Researcher: What is the target?

Modeller: It is a DUF6869 domain-containing protein from Gammaproteobacteria, possibly a single domain of it. The site is a largely helical surface with an adjoining loop.

Researcher: The target sequence is: MNALPELVSAYLIHYRSKDDALAWAYEAVDCAMHDLEHGVSLCLALIEAATNDAEIAYVASGPLEDLLTRVGCAAAEALEAPARRSSKVRLALSCVWLSPKASAYKKWYSLTQQYAYKNQGVGF

The starting binder, a nanobody numbered sequentially rather than by an antibody scheme, is: EVQLVESGGGLVQPGGSLRLSCAASGVTTSNYEMGWFRQAPGKGREFVATHMTVGTFERTNYADSVKGRFTISRDNAGNSVYLQMNSLRAEDTAVYYCLFRILTSDPSIEQPEYWGQGTQVTVSS

Predicted complex (target, then binder):
């Protein structure tokens, strides 16, 4: 049984150490990125468990990008409130690359311009 | 703050090659993305290629229209990026702009994006 904390830990350890025994975590995370609720929850857990910026970028470039690509605009919409609350989520969103043709592109881009880069004194 | 110096544009025949360079100075972050956008007359600015650096993590991305023909690369020692453009076509004619983008959640960053002045690439017989 792979509890969420165990899966999150194994995924990041796999990145740090390239331990093939932890490849199951990569597969489990990849599979989850087809489901809105589970995928969003897992991406947020991975982002918050990341210990440095490189790990945040790794999560952003893999599962977060996959979620936004596969689930689309609904995933981007679900990430708005988390992006408001978490600087790690904002950094992760800034590290995502999406095709301009992706359904999530406009909402994702808006989030990166509105939350990830805004000064505390935005416009006022 | 960050300053960008672009070079390498010019006139070339179809099928030819050019190499664009962009040197960034004043960089105080290790988390940034550099890359190239282009703008043809009468069109909007179009993504070409990027190279992202976040700590020890690195990644490149390309527009579909240039994959296999263009290669972005980074200077090992500095904050410079290059765009090697091979098999050039008339539709590659544009002003090419260097982008430098700070990747941060720091709200005190007032200007996260910097653009070069552009360098003209013309593909014509």
């Amino acid at each position: 049984m792979n509890a969420l904390p165990e899966l999150v830990s194994a995924y990041l350890i796999h990145y740090r150490s390239k331990d093939d025994a932890l490849a199951w975590a990569y597969e489990a995370v990849d599979c989850a990125m087809h489901d809105l609720e589970h995928g969003v929850s897992l991406c947020l857990a991975l982002i918050e468990a990341a210990t440095n910026d490189a790990e945040i970028a790794y999560v952003a470039s893999g599962p977060l990008e996959d979620l936004l690509t596969r689930v689309g605009c609904a995933a981007a919409e679900a990430l708005e409130a988390p992006a408001r609350r978490s600087s790690k989520v904002r950094l992760a969103l800034s590290c995502v690359w999406l095709s301009p043709k992706a359904s999530a592109y406009k909402k994702w881009y808006s989030l990166t311009q509105q939350y990830a880069y805004k000064n505390q004194g935005v416009g006022f | 703050e960050v300053q960008l110096v672009e070079s390498g544009g010019g006139l070339v025949q179809p099928g030819g090659s050019l190499r664009l360079s962009c040197a960034a100075s004043g960089v105080t972050t290790s988390n940034y993305e550099m890359g190239w956008f282009r703008q043809a007359p009468g069109k909007g600015r179009e993504f070409v290629a990027t190279h992202m650096t976040v700590g020890t993590f690195e990644r490149t991305n390309y527009a579909d229209s240039v994959k296999g023909r263009f290669t972005i690369s980074r200077d090992n020692a500095g904050n410079s990026v290059y765009l090697q453009m091979n098999s050039l076509r008339a539709e590659d004619t544009a002003v090419y702009y260097c982008l430098f983008r700070i990747l941060t959640s720091d709200p005190s960053i007032e200007q996260p994006e910097y653009w070069g002045q552009g360098t003209q690439v013309t593909v014509s017989s």

How do they meet?

Modeller: Every structure and binding verdict here comes from computation, not measurement. The binder's CDR2 loop lies against target residues from Asp53 to Glu65, and against Cys95. CDR3 reaches the target's Ser87 and Ser94, while framework Phe47 and Asn61 rest on its Trp97.

Researcher: The first candidate changes valine 54 to tryptophan in CDR2. The valine packs against the target's Asp53 and Ala57. What happens?

Modeller: The mutation is predicted to destabilize the complex greatly, and no reliable pose emerges. A large indole ring probably cannot fit where valine sits so near the helix.

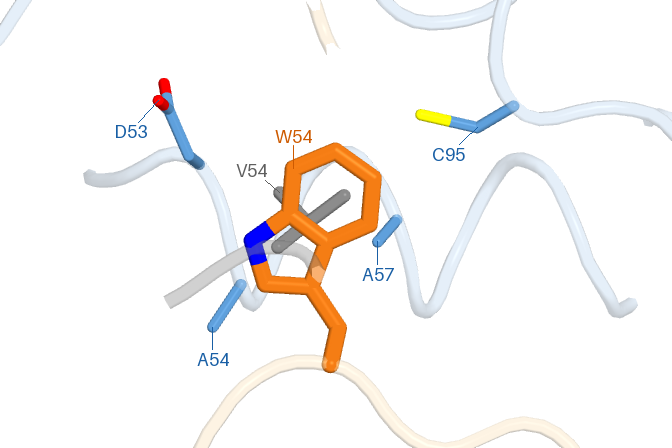
Valine 54 to tryptophan beside target Asp53, Ala54, Ala57 and Cys95, with the old side chain gray, the new one orange and target residues blue. Each close-up shows one of several predicted models, with close polar atoms joined by dashes; a bond that most other predictions lack is treated as absent in the text.

Researcher: What about serine 108 to glutamine, at a CDR3 position with no lasting target contact?

Modeller: Predicted stability is essentially unchanged. The pose moves, but glutamine finds no steady partner either. The starting design remains the current lead.

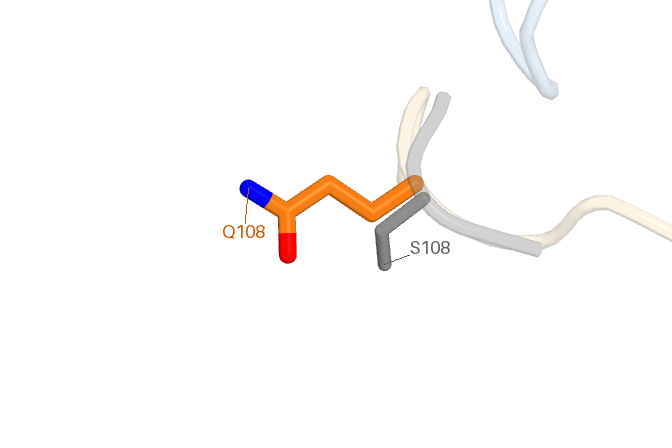
Serine 108 to glutamine, with the old binder overlaid on the new pose and no target residue near enough to draw.

Researcher: And valine 54 to aspartate, replacing that same contact with the target's Asp53 and Ala57?

Modeller: It is predicted to destabilize the complex severely, leaving no credible pose. A carboxylate would likely repel Asp53 and be costly to bury. Together with tryptophan, this suggests a need for something compact and nonpolar.

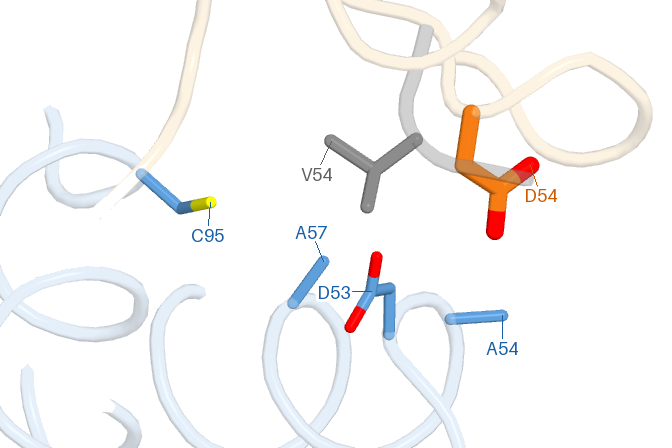
Valine 54 to aspartate, overlaid on the earlier pose near target Asp53, Ala54, Ala57 and Cys95.

Researcher: CDR3's Ser105 rests against the target's Ser87. How does serine 105 to aspartate fare?

Modeller: The prediction hardly moves. Aspartate keeps that contact, and its charge gains no evident partner.

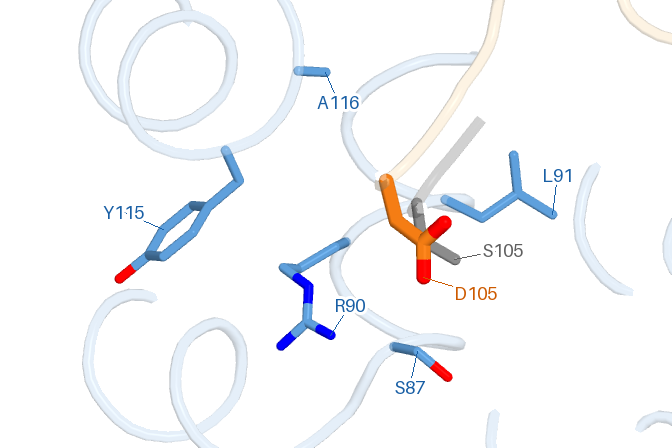
Serine 105 to aspartate near target Ser87, Arg90, Leu91, Tyr115 and Ala116.

Researcher: Next is glutamate 110 to alanine in CDR3, where the glutamate has no consistent target contact.

Modeller: That is predicted to leave stability about the same. The pose shifts and alanine also stays unengaged, so the charge seems to contribute little.

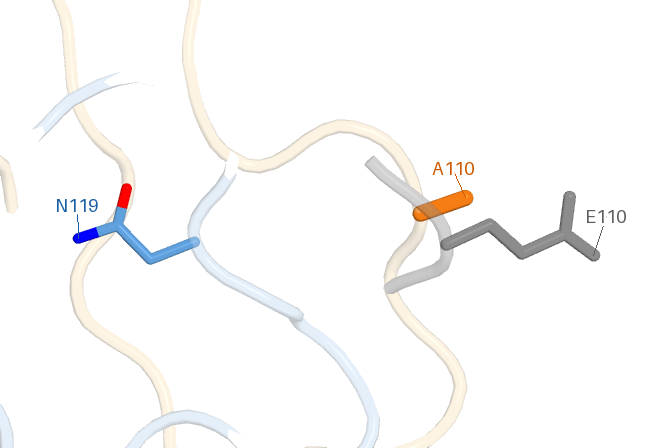
Glutamate 110 to alanine near target Asn119.

Researcher: Suppose we combine threonine 50 to arginine in CDR2 with serine 108 to leucine. Thr50 grazes the target's Trp97, and Ser108 has no steady partner.

Modeller: No real gain or loss is predicted. Arg50 packs against Trp97 and Leu108 brushes the target's Asn119, but binder Arg59 loses its hydrogen bond to the Cys95 backbone. These effects may cancel.

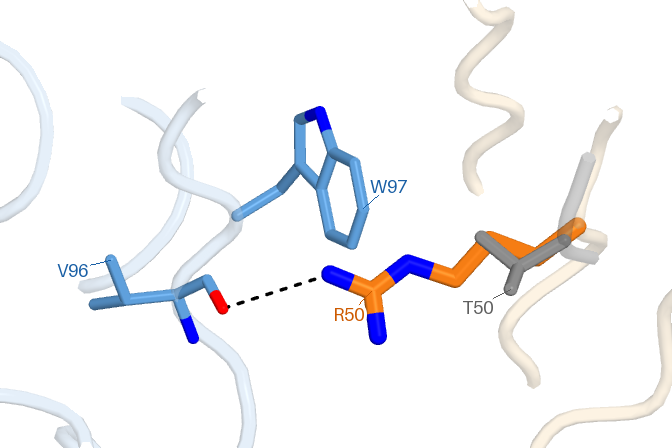
Threonine 50 to arginine beside target Val96 and Trp97.

Researcher: What does glutamate 110 to aspartate do at that unengaged CDR3 position?

Modeller: Modelled stability stays level. Aspartate only skims the target's Lys118, probably too lightly to matter. The current lead is still the starting design.

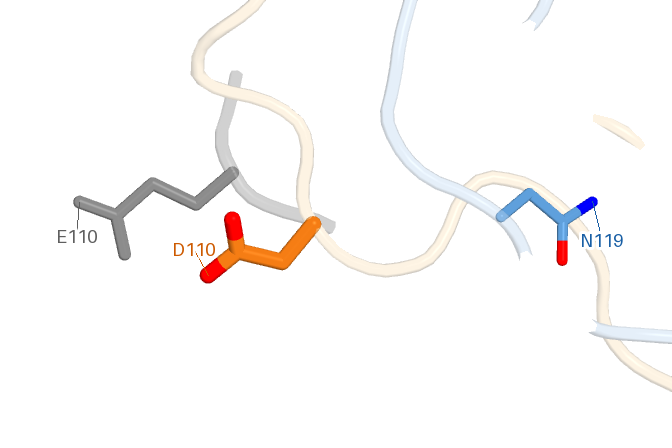
Glutamate 110 to aspartate near target Asn119.

Researcher: Now arginine 59 to isoleucine in CDR2. Arg59 packs against the target's Ser61, hydrogen bonds to it and to the Cys95 backbone, and forms a salt bridge with Glu65.

Modeller: This is predicted to destabilize the complex sharply, with no dependable pose. Isoleucine has neither charge nor side-chain hydrogen bond donors, which likely leaves those polar partners unsatisfied.

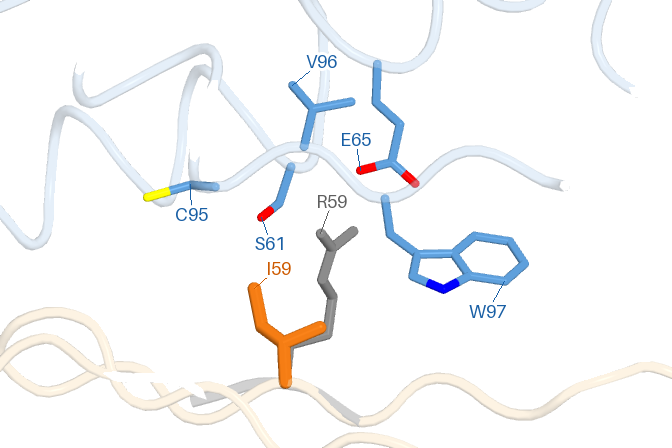
Arginine 59 to isoleucine, overlaid on the earlier pose near target Ser61, Glu65, Cys95, Val96 and Trp97.

Researcher: And arginine 59 to leucine, facing the same Ser61, Glu65 and Cys95?

Modeller: Leucine too is predicted to destabilize the complex greatly, and the pose is unresolved. Two differently branched hydrocarbons behave alike, which points to the loss of arginine's reach and polar tip.

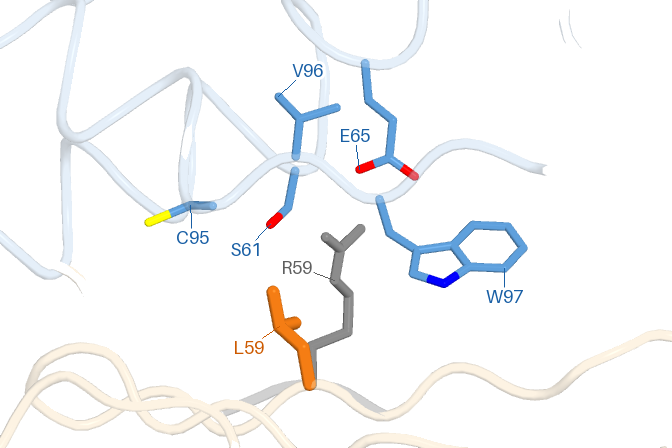
Arginine 59 to leucine, overlaid on the earlier pose near target Ser61, Glu65, Cys95, Val96 and Trp97.

Researcher: CDR3's Thr104 lightly touches the target's Leu91 and Ser94. What comes of threonine 104 to serine?

Modeller: It is predicted to stabilize the complex and becomes the current lead. Ser104 only brushes Asp53 and Leu91, but the pose shifts. Binder Leu103 now packs against Leu91, and Ser105 hydrogen bonds to Asp53 through both backbone and side chain. Lost are binder Asn31's bond to Asp53, Arg59's bond to Cys95 and Ser105's packing on Ser87. Removing a methyl group may let the loop settle so that its neighbours engage.

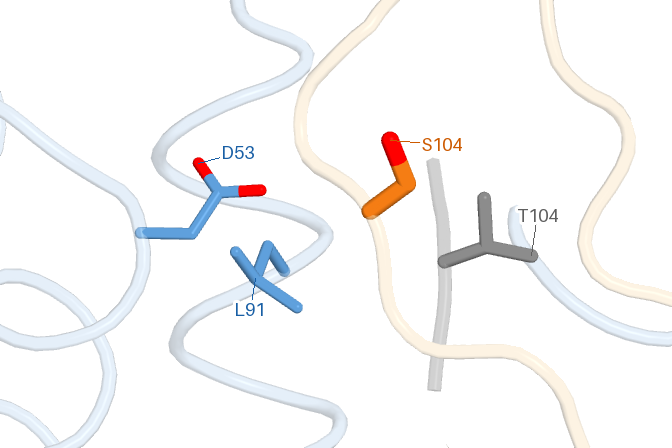
Threonine 104 to serine near target Asp53 and Leu91.

Researcher: Then glutamate 113 to glutamine in CDR3? The glutamate makes glancing contact with the target's Gln113, Tyr117 and Asn119.

Modeller: This mutation is also predicted to stabilize the complex, and joins Ser104 in the current lead. The new glutamine packs against Tyr117 and Asn119, hydrogen bonds to Asn119, and pairs backbone to backbone with the target's Lys118 and Gln120. Binder Gln111 bonds to Ser94 and the Lys118 backbone, and Glu110 packs against Lys118, though Arg101 loses its bond to the Ser94 backbone. A neutral amide is probably easier to bury than a carboxylate, allowing CDR3 to lie along the target's strand.

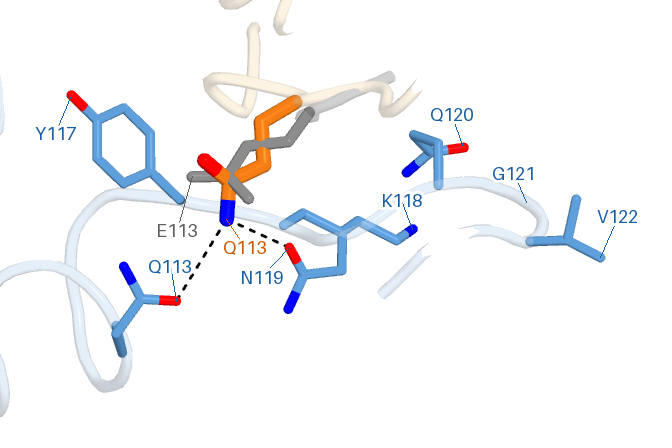
Glutamate 113 to glutamine beside target Gln113 and the stretch from Tyr117 to Val122.

Researcher: Consider phenylalanine 57 to tyrosine with leucine 103 to histidine. CDR2's Phe57 lies against the target's Ala54, Ala57, Tyr58 and Ser61, and Leu103 against Leu91.

Modeller: The pair is predicted to destabilize the complex substantially. The pose shifts, yet both residues keep their packing and Tyr57 adds a hydrogen bond to Ser61, so contacts do not explain it. Burying extra polar groups may be costly, but neither mutation can be singled out.

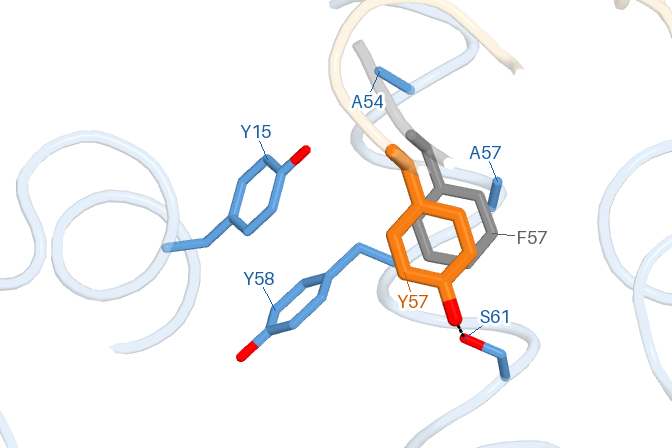
Phenylalanine 57 to tyrosine beside target Tyr15, Ala54, Ala57, Tyr58 and Ser61.

Researcher: What about aspartate 106 to lysine? This CDR3 aspartate just grazes the target's Ser87.

Modeller: The reversal is predicted to destabilize the complex strongly, and no trustworthy pose remains. So faint a contact cannot account for that. Lysine might be repelled by the target's Lys88, or disturb the loop's shape.

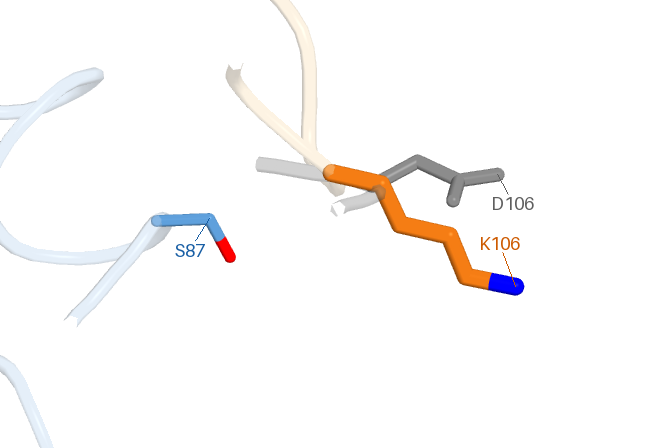
Aspartate 106 to lysine, overlaid on the earlier pose near target Ser87.

Researcher: Another candidate pairs glutamate 33 to leucine in CDR1 with proline 112 to isoleucine in CDR3. Glu33 brushes the target's Ser94 and Tyr117, while Pro112 packs against Gln120.

Modeller: Together they are predicted to stabilize the complex, and both enter the current lead. Leu33 has no steady contact, and Ile112 only skims Tyr117, Lys118 and Gln120. Elsewhere, binder Arg45 hydrogen bonds to the Val122 backbone, Arg59 to Ser61 and Arg101 to the Ser94 backbone, while Gln111 loses its Ser94 bond. The benefit looks indirect, perhaps from removing a charge or freeing the backbone, and cannot be assigned to either mutation.

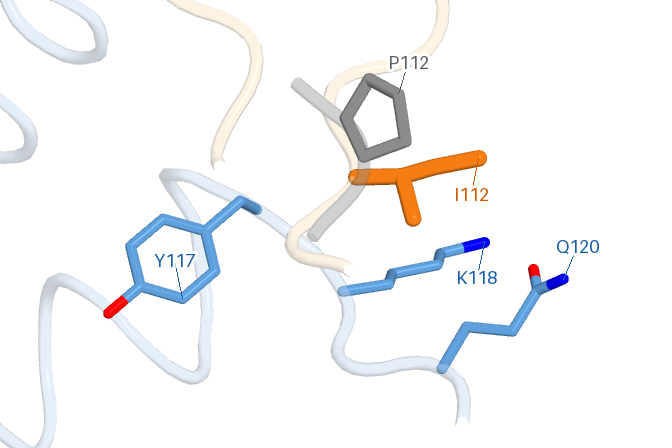
Proline 112 to isoleucine near target Tyr117, Lys118 and Gln120.

Researcher: How about valine 54 to serine with phenylalanine 57 to tryptophan? Val54 now contacts the target's Asp53, Ala54 and Ala57, and Phe57 covers Ala54, Ala57, Tyr58 and Ser61.

Modeller: The combination is predicted to destabilize the complex heavily. Ser54 keeps only Ala54. Trp57 hydrogen bonds to the target's Tyr15 but packs only against Ala57 and Tyr58. Binder Leu33 and Phe37 reach Trp97, Arg45 trades Val122 for Gly123, and Leu103 leaves Ser94. Thinner packing on the helix is a plausible cause, with each mutation's share unknown.

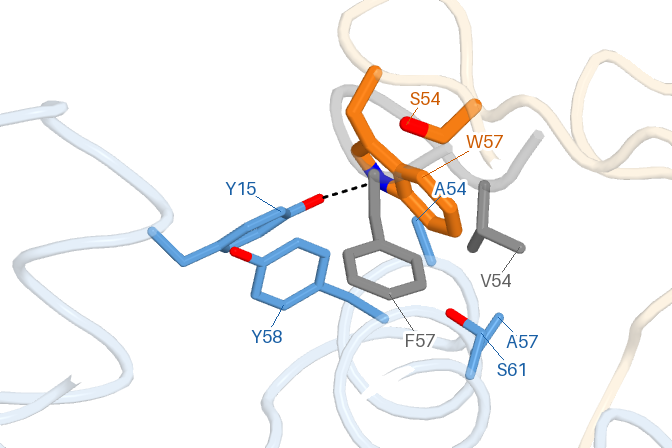
Phenylalanine 57 to tryptophan and valine 54 to serine near target Tyr15, Ala54, Ala57, Tyr58 and Ser61, with the old binder overlaid on the new pose.

Researcher: Take threonine 56 to leucine with leucine 103 to tryptophan. CDR2's Thr56 lightly meets the target's Tyr15 and Ala54, and Leu103 sits against Leu91, Ser94 and Cys95.

Modeller: These are predicted to destabilize the complex by a wide margin. Leu56 has no lasting contact. Trp103 packs against Asp53, Ile56, Ala57, Leu91 and Cys95 and hydrogen bonds to Ser94, but binder Ser105 loses its packing on Lys88 and Leu91. The ring may crowd its neighbour out, although Leu56 could also contribute.

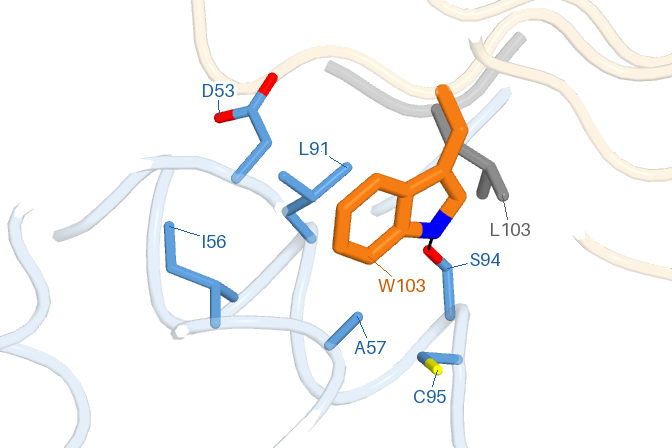
Leucine 103 to tryptophan among target Asp53, Ile56, Ala57, Leu91, Ser94 and Cys95.

Researcher: And glutamine 113 to tyrosine? The glutamine packs against the target's Tyr117 and hydrogen bonds to Asn119 and the backbones of Lys118 and Gln120.

Modeller: Tyrosine is predicted to destabilize the complex greatly. The pose shifts, and it lies against the target's Tyr109 and Gln113 instead, without the strand pairing. Binder Arg45 loses Val122, and Arg101 exchanges bonds to Tyr117 and the Ser94 backbone for ones to the Ser94 side chain and Thr112 backbone. The position apparently suits a slim, neutral amide better than a ring or an acid.

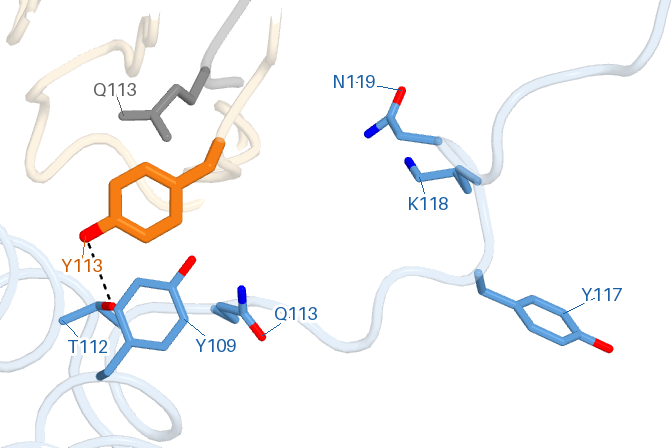
Glutamine 113 to tyrosine near target Tyr109, Thr112, Gln113, Tyr117, Lys118 and Asn119.

Researcher: What of glutamine 111 to phenylalanine? This CDR3 glutamine rests on the target's Tyr117 and pairs with the Lys118 backbone.

Modeller: It is predicted to destabilize the complex considerably. Phe111 keeps both contacts and adds Ala116, and binder Phe57 reaches Tyr15, so the contacts offer no explanation. The current lead stands.

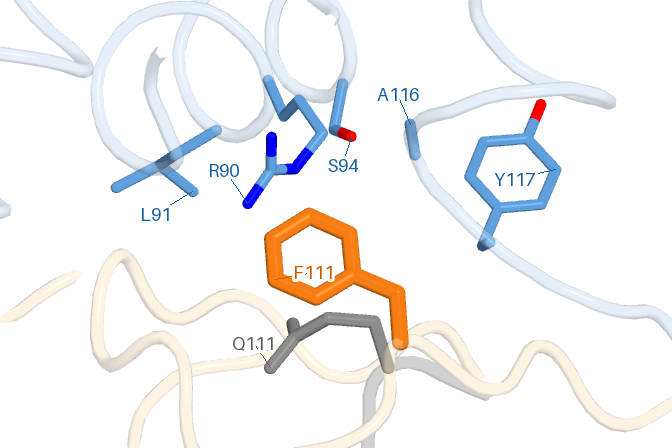
Glutamine 111 to phenylalanine near target Arg90, Leu91, Ser94, Ala116 and Tyr117.

Researcher: Which design is best overall?

Modeller: The one carrying glutamate 33 to leucine, threonine 104 to serine, proline 112 to isoleucine and glutamate 113 to glutamine. Its interface is confidently modelled, and these mutations are predicted to stabilize the complex greatly relative to the start.

Its sequence is: EVQLVESGGGLVQPGGSLRLSCAASGVTTSNYLMGWFRQAPGKGREFVATHMTVGTFERTNYADSVKGRFTISRDNAGNSVYLQMNSLRAEDTAVYYCLFRILSSDPSIEQIQYWGQGTQVTVSS

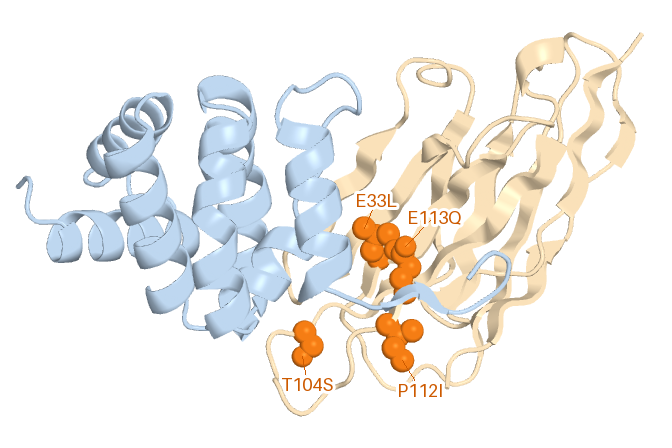
The whole final complex, with the target pale blue, the binder pale orange and side chains that differ from the start as orange spheres.

Researcher: What does this target want from a binder?

Modeller: In CDR2, the predictions favor compact, nonpolar Val54 and aromatic Phe57 against the target helix from Asp53 to Ser61, with long, positive Arg59 reaching Ser61 and Glu65. In CDR3, they favor Leu103 against Leu91, Ser94 and Cys95, a small residue at 104, and Ser105 bonding to Asp53. Neutral Gln111 and Gln113 pair with the target's strand from Lys118 to Gln120, supported by binder Arg101 on Tyr117, Trp115 along the strand and Arg45 at Val122. Binder positions 108 and 110 appeared tolerant in the starting design.

The predictions argue against bulk or negative charge at binder position 54, hydrocarbons at 59, lysine at 106 and aromatic rings at 111 or 113. Replacing Phe57 or Leu103 also looks risky, though those mutations appear only in pairs. Side chains that let the loops sit closely against the target seem to serve better than larger ones that simply touch more of it.